Client: The target is the periplasmic divalent cation tolerance protein, from bacteria.
Target sequence: MSSPPPLRLLFSTCPDPASAARIAQVLVEERLAACVSRLPGVHATYRWQDVVEQAEEVLLLIKTAADRIPALQQRLCELHPFDLPELIELEVAGGLPAYLQWVYAETREEP
The starting antibody Fv, VH then VL, each chain numbered sequentially: VH: QVQLQQSGPELEKPGASVKISCKASGYNFTNSSMNWVKQSHGKSLEWIGLIRIYMDSISYNQKFRGKATLTVDKSSSTAYMDLLSLTSEDSAVYFCARKSETQRGLAYWGSGTPVTVSS VL: DIELTQSPAIMSASPGEKVTMTCSASSSLFDIHWYQQKSGTSPKRWIYDTSKLASGVPGRFSGSGSGNSYSLTISSVEAEDDATYYCQQWDKPPYTFGSGTKVEIK

The two are predicted to dock like this:
Amino acid sequence: MSSPPPLRLLFSTCPDPASAARIAQVLVEERLAACVSRLPGVHATYRWQDVVEQAEEVLLLIKTAADRIPALQQRLCELHPFDLPELIELEVAGGLPAYLQWVYAETREEP
Amino acid sequence: QVQLQQSGPELEKPGASVKISCKASGYNFTNSSMNWVKQSHGKSLEWIGLIRIYMDSISYNQKFRGKATLTVDKSSSTAYMDLLSLTSEDSAVYFCARKSETQRGLAYWGSGTPVTVSS
Amino acid sequence: DIELTQSPAIMSASPGEKVTMTCSASSSLFDIHWYQQKSGTSPKRWIYDTSKLASGVPGRFSGSGSGNSYSLTISSVEAEDDATYYCQQWDKPPYTFGSGTKVEIK
Repeated sequence: MSSPPPLRLLFSTCPDPASAARIAQVLVEERLAACVSRLPGVHATYRWQDVVEQAEEVLLLIKTAADRIPALQQRLCELHPFDLPELIELEVAGGLPAYLQWVYAETREEP
Repeated sequence: QVQLQQSGPELEKPGASVKISCKASGYNFTNSSMNWVKQSHGKSLEWIGLIRIYMDSISYNQKFRGKATLTVDKSSSTAYMDLLSLTSEDSAVYFCARKSETQRGLAYWGSGTPVTVSS
Repeated sequence: DIELTQSPAIMSASPGEKVTMTCSASSSLFDIHWYQQKSGTSPKRWIYDTSKLASGVPGRFSGSGSGNSYSLTISSVEAEDDATYYCQQWDKPPYTFGSGTKVEIK
């Protein structure tokens, strides 16, 4: 194999640490993500139904392969407490080849 | 306030189809999902499936694939469930239900639509 | 499918008694949700995320548990608690319900 598979970095936010931990656990166990980092202390300001609201959240940084994204989106929506969860996708332009290959290997459906 | 108004009781013959409606108000319908639940007389609740309106996706309980079809009309804030090829086993009360915007569990329930399949 | 087994199926209690019912899961869960249903009415969300009381639920109700075993407790039952209580898992589709525990107040 001469080039790494397409990889993605995803952002999501959770209203509390327990939800973030649950989602991270499931996504890695089911090989939908190779790694999910959880960053507490996120303060969100947003407009919702004409009201500016504030919330404390936990940010999820999700490392996965592009071909896992449809299944990951579905599973996230199943686990997430929000009706409309945040999920934003970024392309991975490059990285340490062995690390990128590890992300691909850990996100294969077959053991 | 959140309200889920379901269509009225249905009496049908075996082999027919029925379409149950659930009109939603008091929240942002298109940024949400709608669940459907069956309750047979004297039996527990069964989750039929849900439609995630914000992503146009449907998840079915495998038991109900080919039996139930979930759709929505976004302009009227109405969810629908079609039950196909009715048998006596489909006689039940059918509920629409949704979670709140931020909490898990089915927080809001319609009043239920009784469906009776006779003859 | 994740099976939820509720016990007992039916129980009787006198006003003021402590009542506990259980919900056992075939797979480890993060949380369980509980619903109260009175005859001829729609279910009402009663307890969510294992131990959080839904709005308007009396403080005599509590929920606990983890993994495969969960419970709902009424510290001192009242006549209005006469209902069937269902547990539900939301970890993995299909989002299954337990068979219910019917509480009869005498």
No experiment stands behind any of this: the structures and all effects on binding are model predictions.

Client: Round one pairs two mutations, VH S100A in CDR-H3 and VL D91N in CDR-L3. Predict the direction in which they shift affinity for the target.

Consultant: Neither direction; predicted affinity is about unchanged, and the starting design remains the incumbent. VH S100 only grazes the target's D83, and A100 makes similarly faint contact with D83 and P81. VL D91 hydrogen-bonds to the target's R75 through its own backbone, and N91 keeps that bond. This probably explains why losing the side chain's charge costs so little.

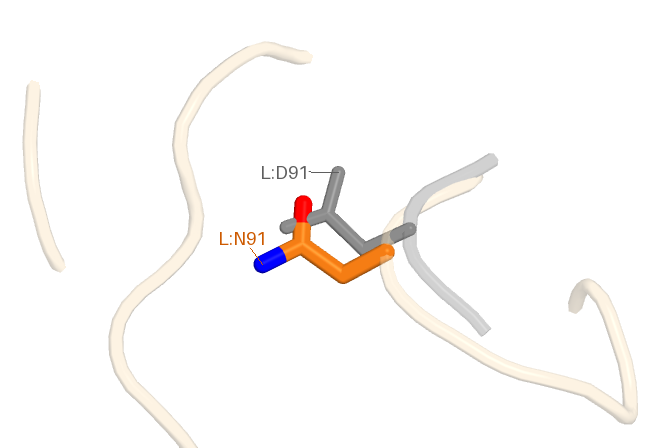
VL D91N in close-up, old side chain gray and new one orange, with no target residue close enough to be drawn. The close-ups each come from a single predicted structure, whose polar contacts are dashed; the text goes by what most predictions agree on, which may be fewer bonds.

Client: Round two takes VH S57F in CDR-H2 with VH R98I in CDR-H3. If the binder carried both, would its binding to the target get stronger?

Consultant: No, binding is predicted to stay about the same, so the incumbent stands. S57 has no steady target contact, while F57 lies against the target's Q74. R98 forms a salt bridge with the target's D83, and I98, having no charge, loses it. The new packing may offset the lost salt bridge, but the pair can't separate the two effects.

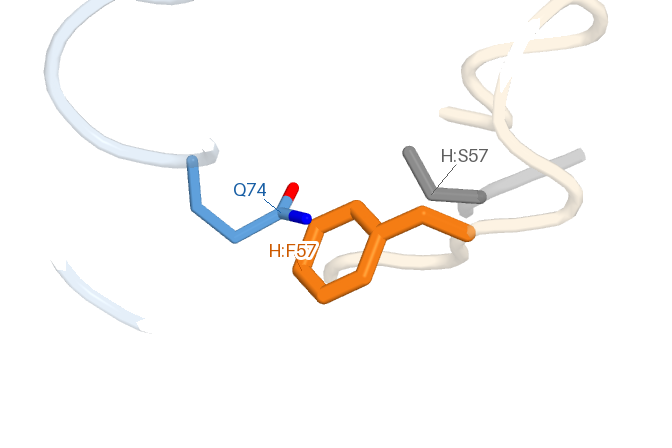
VH S57F in close-up, with the target's Q74.

Client: Round three is a single mutation, VH S59W in CDR-H2. Suppose it were present. Would this binder become a poorer binder of the target?

Consultant: No, the prediction is about as good as before, and the incumbent is kept. S59 hydrogen-bonds to the target's Q74; W59 gives that up and stacks its large ring system against the same residue. One kind of contact seems to replace the other at little net cost.

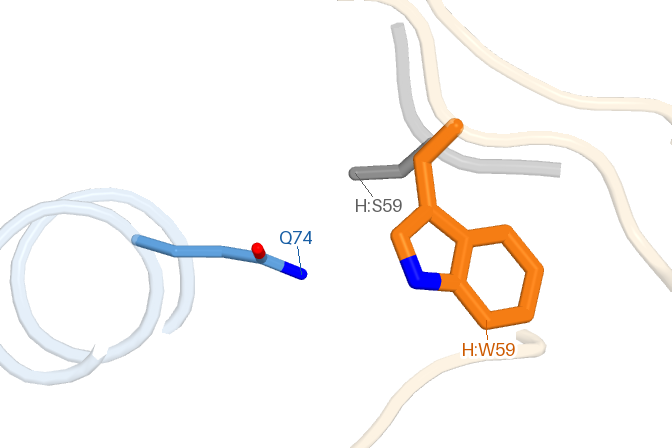
VH S59W in close-up, with the target's Q74.

Client: Round four is VL Y95F in CDR-L3. Predict the direction in which it shifts affinity.

Consultant: Upward; affinity is expected to rise, and the design with F95 becomes the incumbent. Y95 and F95 both pack on the target's E78, so the contact itself hardly changes. The only difference is the hydroxyl, which has no listed partner on the target. Shedding a polar group that gains nothing there is a plausible reason.

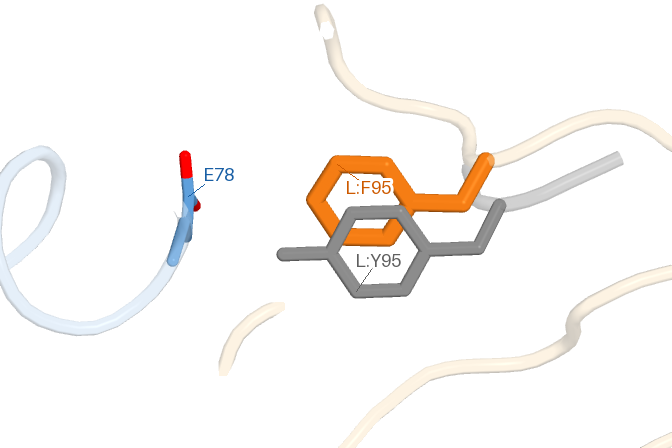
VL Y95F in close-up, with the target's E78.

Client: Round five puts VH Y54R in CDR-H2 together with VH R104Y in CDR-H3. If the incumbent carried both, would its binding get stronger?

Consultant: No, it is predicted to weaken greatly, and neither mutation is kept. Y54 packs on the target's C77 and L84 and hydrogen-bonds to the backbone of D83. R104 packs on the target's R22 and P81, despite the like charge of R22. With both replaced, the model no longer places either residue reliably, so there are no new contacts to interpret. The blame can't be divided between them.

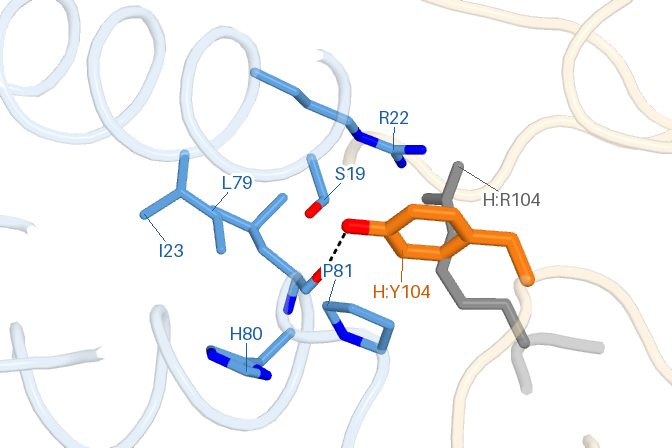
VH R104Y in close-up, with the target's S19, R22, I23, L79, H80 and P81.

Client: Round six combines VH S33A in CDR-H1 and VL K92S in CDR-L3. Suppose both were present. Would this become a poorer binder?

Consultant: No, about as good as before, by prediction; the incumbent is unchanged. S33 hydrogen-bonds to the target's D83, and A33, with no hydroxyl, merely brushes it. K92 and S92 alike make only slight contact with the target's R75. The S33 bond appears to add little, though the two mutations were not tried apart.

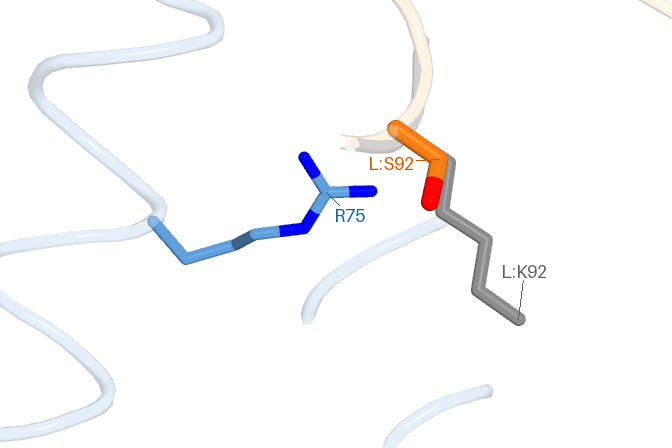
VL K92S in close-up, with the target's R75.

Client: Round seven returns to CDR-H3 with VH R104L alone. Predict the direction in which it shifts affinity.

Consultant: Downward; affinity is predicted to drop, and R104 stays in the incumbent. L104 still packs on the target's P81 but loses R104's packing on R22. Swapping arginine for leucine also removes a positive charge. That charge may be useful here even with the target's R22 nearby, though no contact shows what it pairs with.

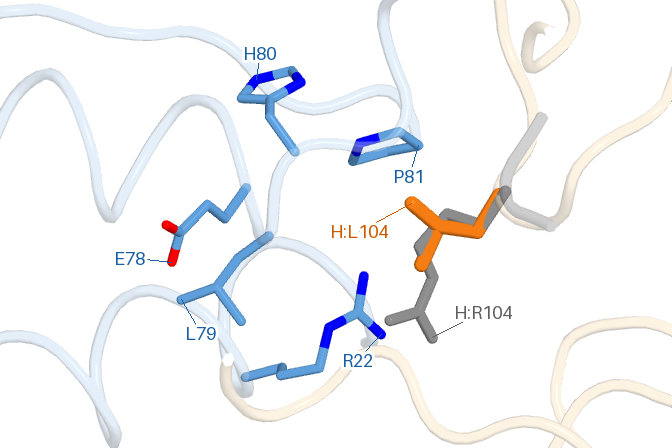
VH R104L in close-up, with the target's R22, E78, L79, H80 and P81.

Client: Round eight joins VH M55A in CDR-H2 to VH R104I in CDR-H3. If the binder carried both, would it bind more strongly?

Consultant: No, it is expected to weaken instead, so both are dropped. M55 lightly touches the target's Q73 and C77, and A55 is too short to keep steady contact. I104, like L104, holds P81 but loses R22. The result fits a need for arginine's charge at 104, but M55A may contribute.

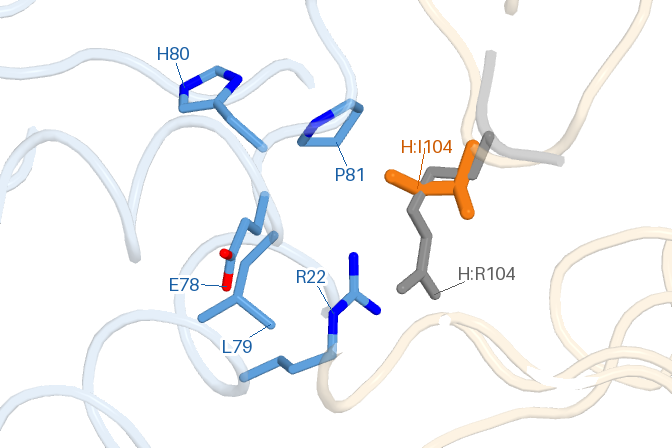
VH R104I in close-up, with the target's R22, E78, L79, H80 and P81.

Client: Round nine changes two CDR-H3 positions, VH E101D and VH Q103T. Suppose both were present. Would this become a poorer binder?

Consultant: No, a better one, by prediction, and the incumbent now carries D101 and T103. E101 packs on the target's W48 and shares a backbone-to-backbone hydrogen bond with D83. D101 keeps both and adds hydrogen bonds to W48 and Q49, although its charge sits close to D83's. Q103's backbone bond to P81 gives way to a faint touch from T103. The new bonds of D101 are a likely source of the gain, but nothing isolates them from Q103T.

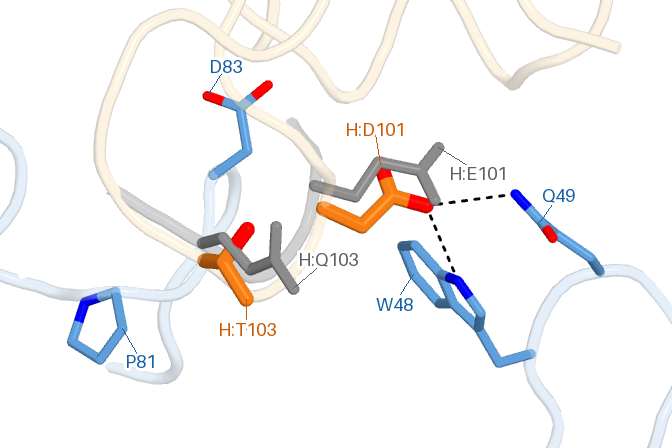
VH E101D and Q103T in close-up, with the target's W48, Q49, P81 and D83.

Client: Round ten is VH M55L in CDR-H2. Predict the direction in which it shifts affinity.

Consultant: Neither direction; affinity is likely unchanged, and the incumbent keeps M55. Both side chains graze the target's Q73 and C77. They are similar in size and both are hydrophobic, so a neutral result is unsurprising.

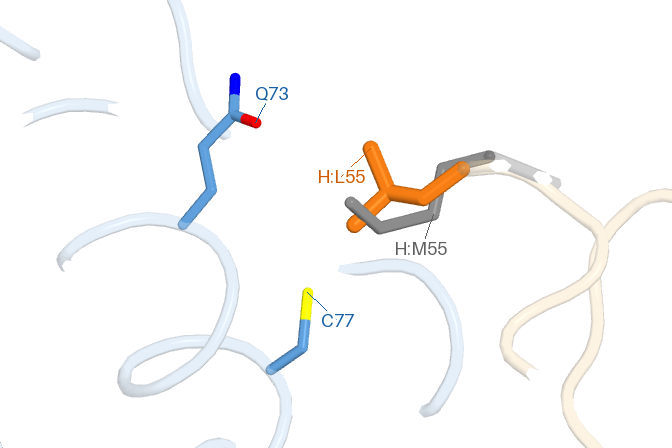
VH M55L in close-up, with the target's Q73 and C77.

Client: Round eleven is VH R104W in CDR-H3. If the incumbent carried it, would binding get stronger?

Consultant: No, it is predicted to weaken, and R104 is retained. W104 keeps the packing on the target's R22 and P81 and adds L79 and H80, so contact at this position actually grows. Elsewhere, VL F30 loses its packing on Q25 and VL W90 its hydrogen bond to the backbone of E78. As with leucine, the positive charge is gone, which may matter more than the added surface.

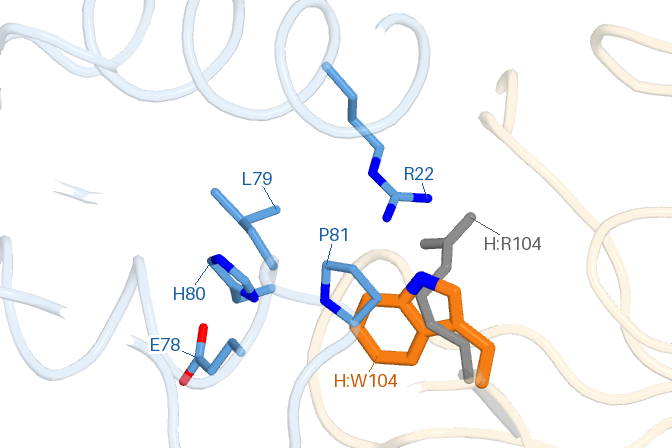
VH R104W in close-up, with the target's R22, E78, L79, H80 and P81.

Client: Round twelve pairs VH S33L in CDR-H1 with VH K99R in CDR-H3. Suppose both were present. Would this become a poorer binder?

Consultant: No, about as good as before, the model suggests, so the incumbent stays. L33 loses S33's hydrogen bonds to the target's D83. K99 packs on D83 and hydrogen-bonds to the backbone of P81; R99 forms a salt bridge with D83 and bonds to the backbones of C77, H80 and F82. Both are positively charged, which suits an acidic neighbor. Any gain from R99 may be cancelled by losses elsewhere, including VL P93's packing on E78.

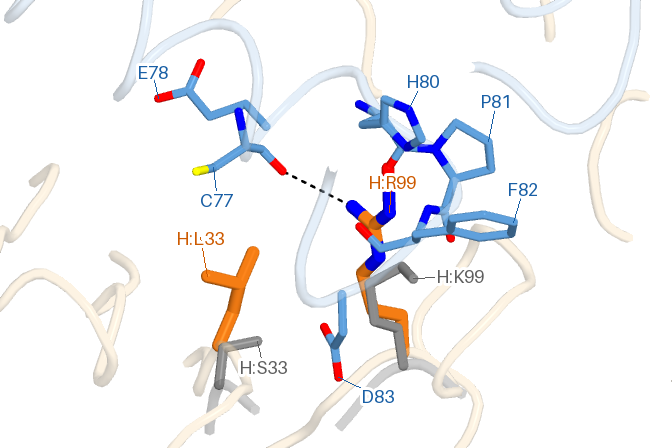
VH K99R and S33L in close-up, with the target's C77, E78, H80, P81, F82 and D83.

Client: Round thirteen joins VH N31W in CDR-H1 to VH D101S in CDR-H3. Predict the direction in which they shift affinity.

Consultant: Downward; affinity is predicted to drop, and the incumbent keeps N31 and D101. W31 still packs on the target's L84 and adds W48. S101 retains the backbone bond to D83 but loses the side-chain bonds to W48 and Q49. Those lost bonds are a reasonable suspect, though N31W can't be cleared.

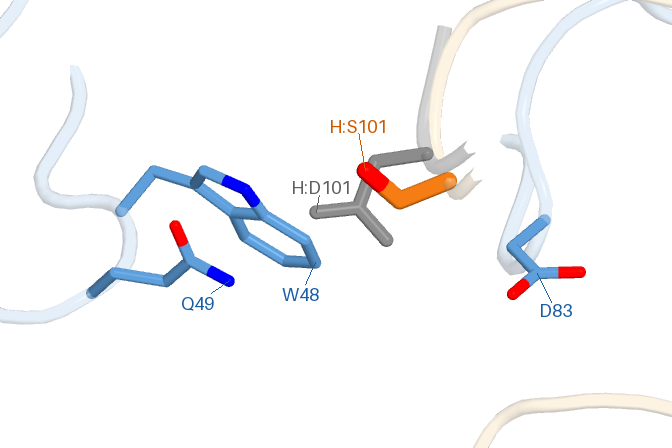
VH D101S in close-up, with the target's W48, Q49 and D83.

Client: Round fourteen takes VH K99N and VH T103V, both in CDR-H3. If the binder carried both, would its binding get stronger?

Consultant: No, it is predicted to weaken greatly, and the incumbent is unchanged. K99 reaches the backbone of the target's P81 and packs on D83, whereas T103 makes only light contact with P81. The model can't settle where N99 or V103 sits. Losing the positive charge beside D83 may be costly, but the pair leaves that unproven.

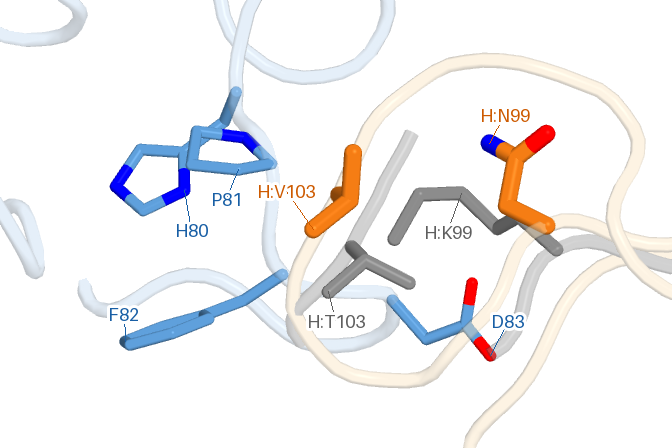
VH K99N and T103V in close-up, with the target's H80, P81, F82 and D83.

Client: Round fifteen changes two CDR-H2 positions, VH R52I and VH Y54F. Suppose both were present. Would this become a poorer binder?

Consultant: No, a better one, by prediction, and both enter the incumbent. I52 packs on the target's C77, as R52 does. F54 keeps C77 and L84 but gives up Y54's hydrogen bond to the backbone of D83. S33 also loses its bonds to D83, while S57 gains one to Q74 and M55 now packs on Q73. Less polar side chains may simply suit the C77 and L84 surface better; the two mutations are not separated.

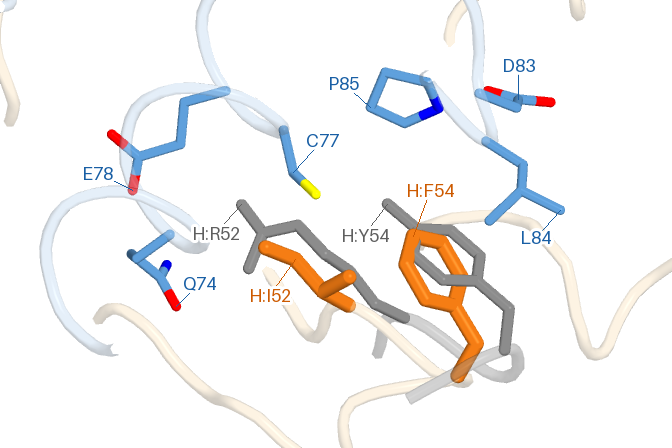
VH Y54F and R52I in close-up, with the target's Q74, C77, E78, D83, L84 and P85.

Client: Which design is the best overall?

Consultant: The incumbent after round fifteen, carrying VH R52I, Y54F, E101D and Q103T with VL Y95F. It is predicted to bind far better than the start.
Best design, VH then VL: VH: QVQLQQSGPELEKPGASVKISCKASGYNFTNSSMNWVKQSHGKSLEWIGLIIIFMDSISYNQKFRGKATLTVDKSSSTAYMDLLSLTSEDSAVYFCARKSDTTRGLAYWGSGTPVTVSS VL: DIELTQSPAIMSASPGEKVTMTCSASSSLFDIHWYQQKSGTSPKRWIYDTSKLASGVPGRFSGSGSGNSYSLTISSVEAEDDATYYCQQWDKPPFTFGSGTKVEIK

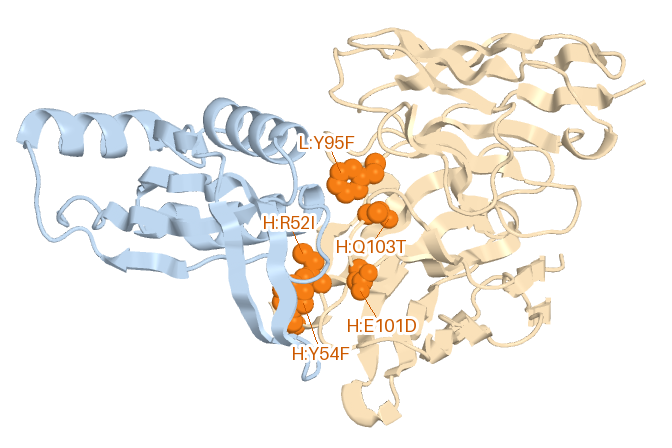
The whole final complex, target pale blue and binder pale orange, with the side chains that differ from the start as orange spheres.

Client: So what does this target want from a binder?

Consultant: The predictions favor a CDR-H3 that grips the target's loop from P81 to D83. At VH 99, keep a long positive side chain: lysine and arginine both serve, while asparagine, tried alongside T103V, goes with a severe loss. At VH 101, aspartate looks best placed to reach W48 and Q49, though its gain came with Q103T. At VH 104, keep arginine. Leucine and tryptophan each weaken predicted binding alone, and isoleucine and tyrosine do so in pairs, so extra packing is no substitute.

In CDR-H2, the predictions favor hydrophobic side chains at VH 52 and 54, facing C77 and L84. Avoid arginine at 54, with the caveat that it was tried only alongside R104Y. On the light chain, phenylalanine at VL 95 is the clearest single improvement, resting on E78 without a spare hydroxyl. VL F30, never varied, packs on R22, Q25 and V26 and is worth keeping.

Some positions look forgiving. VH S59W and M55L are neutral alone; changes at VH 33, 57, 98 and 100 and at VL 91 and 92 are neutral in pairs. A lost hydrogen bond or salt bridge is therefore not automatically a weaker binder, and a larger contact is not automatically a stronger one.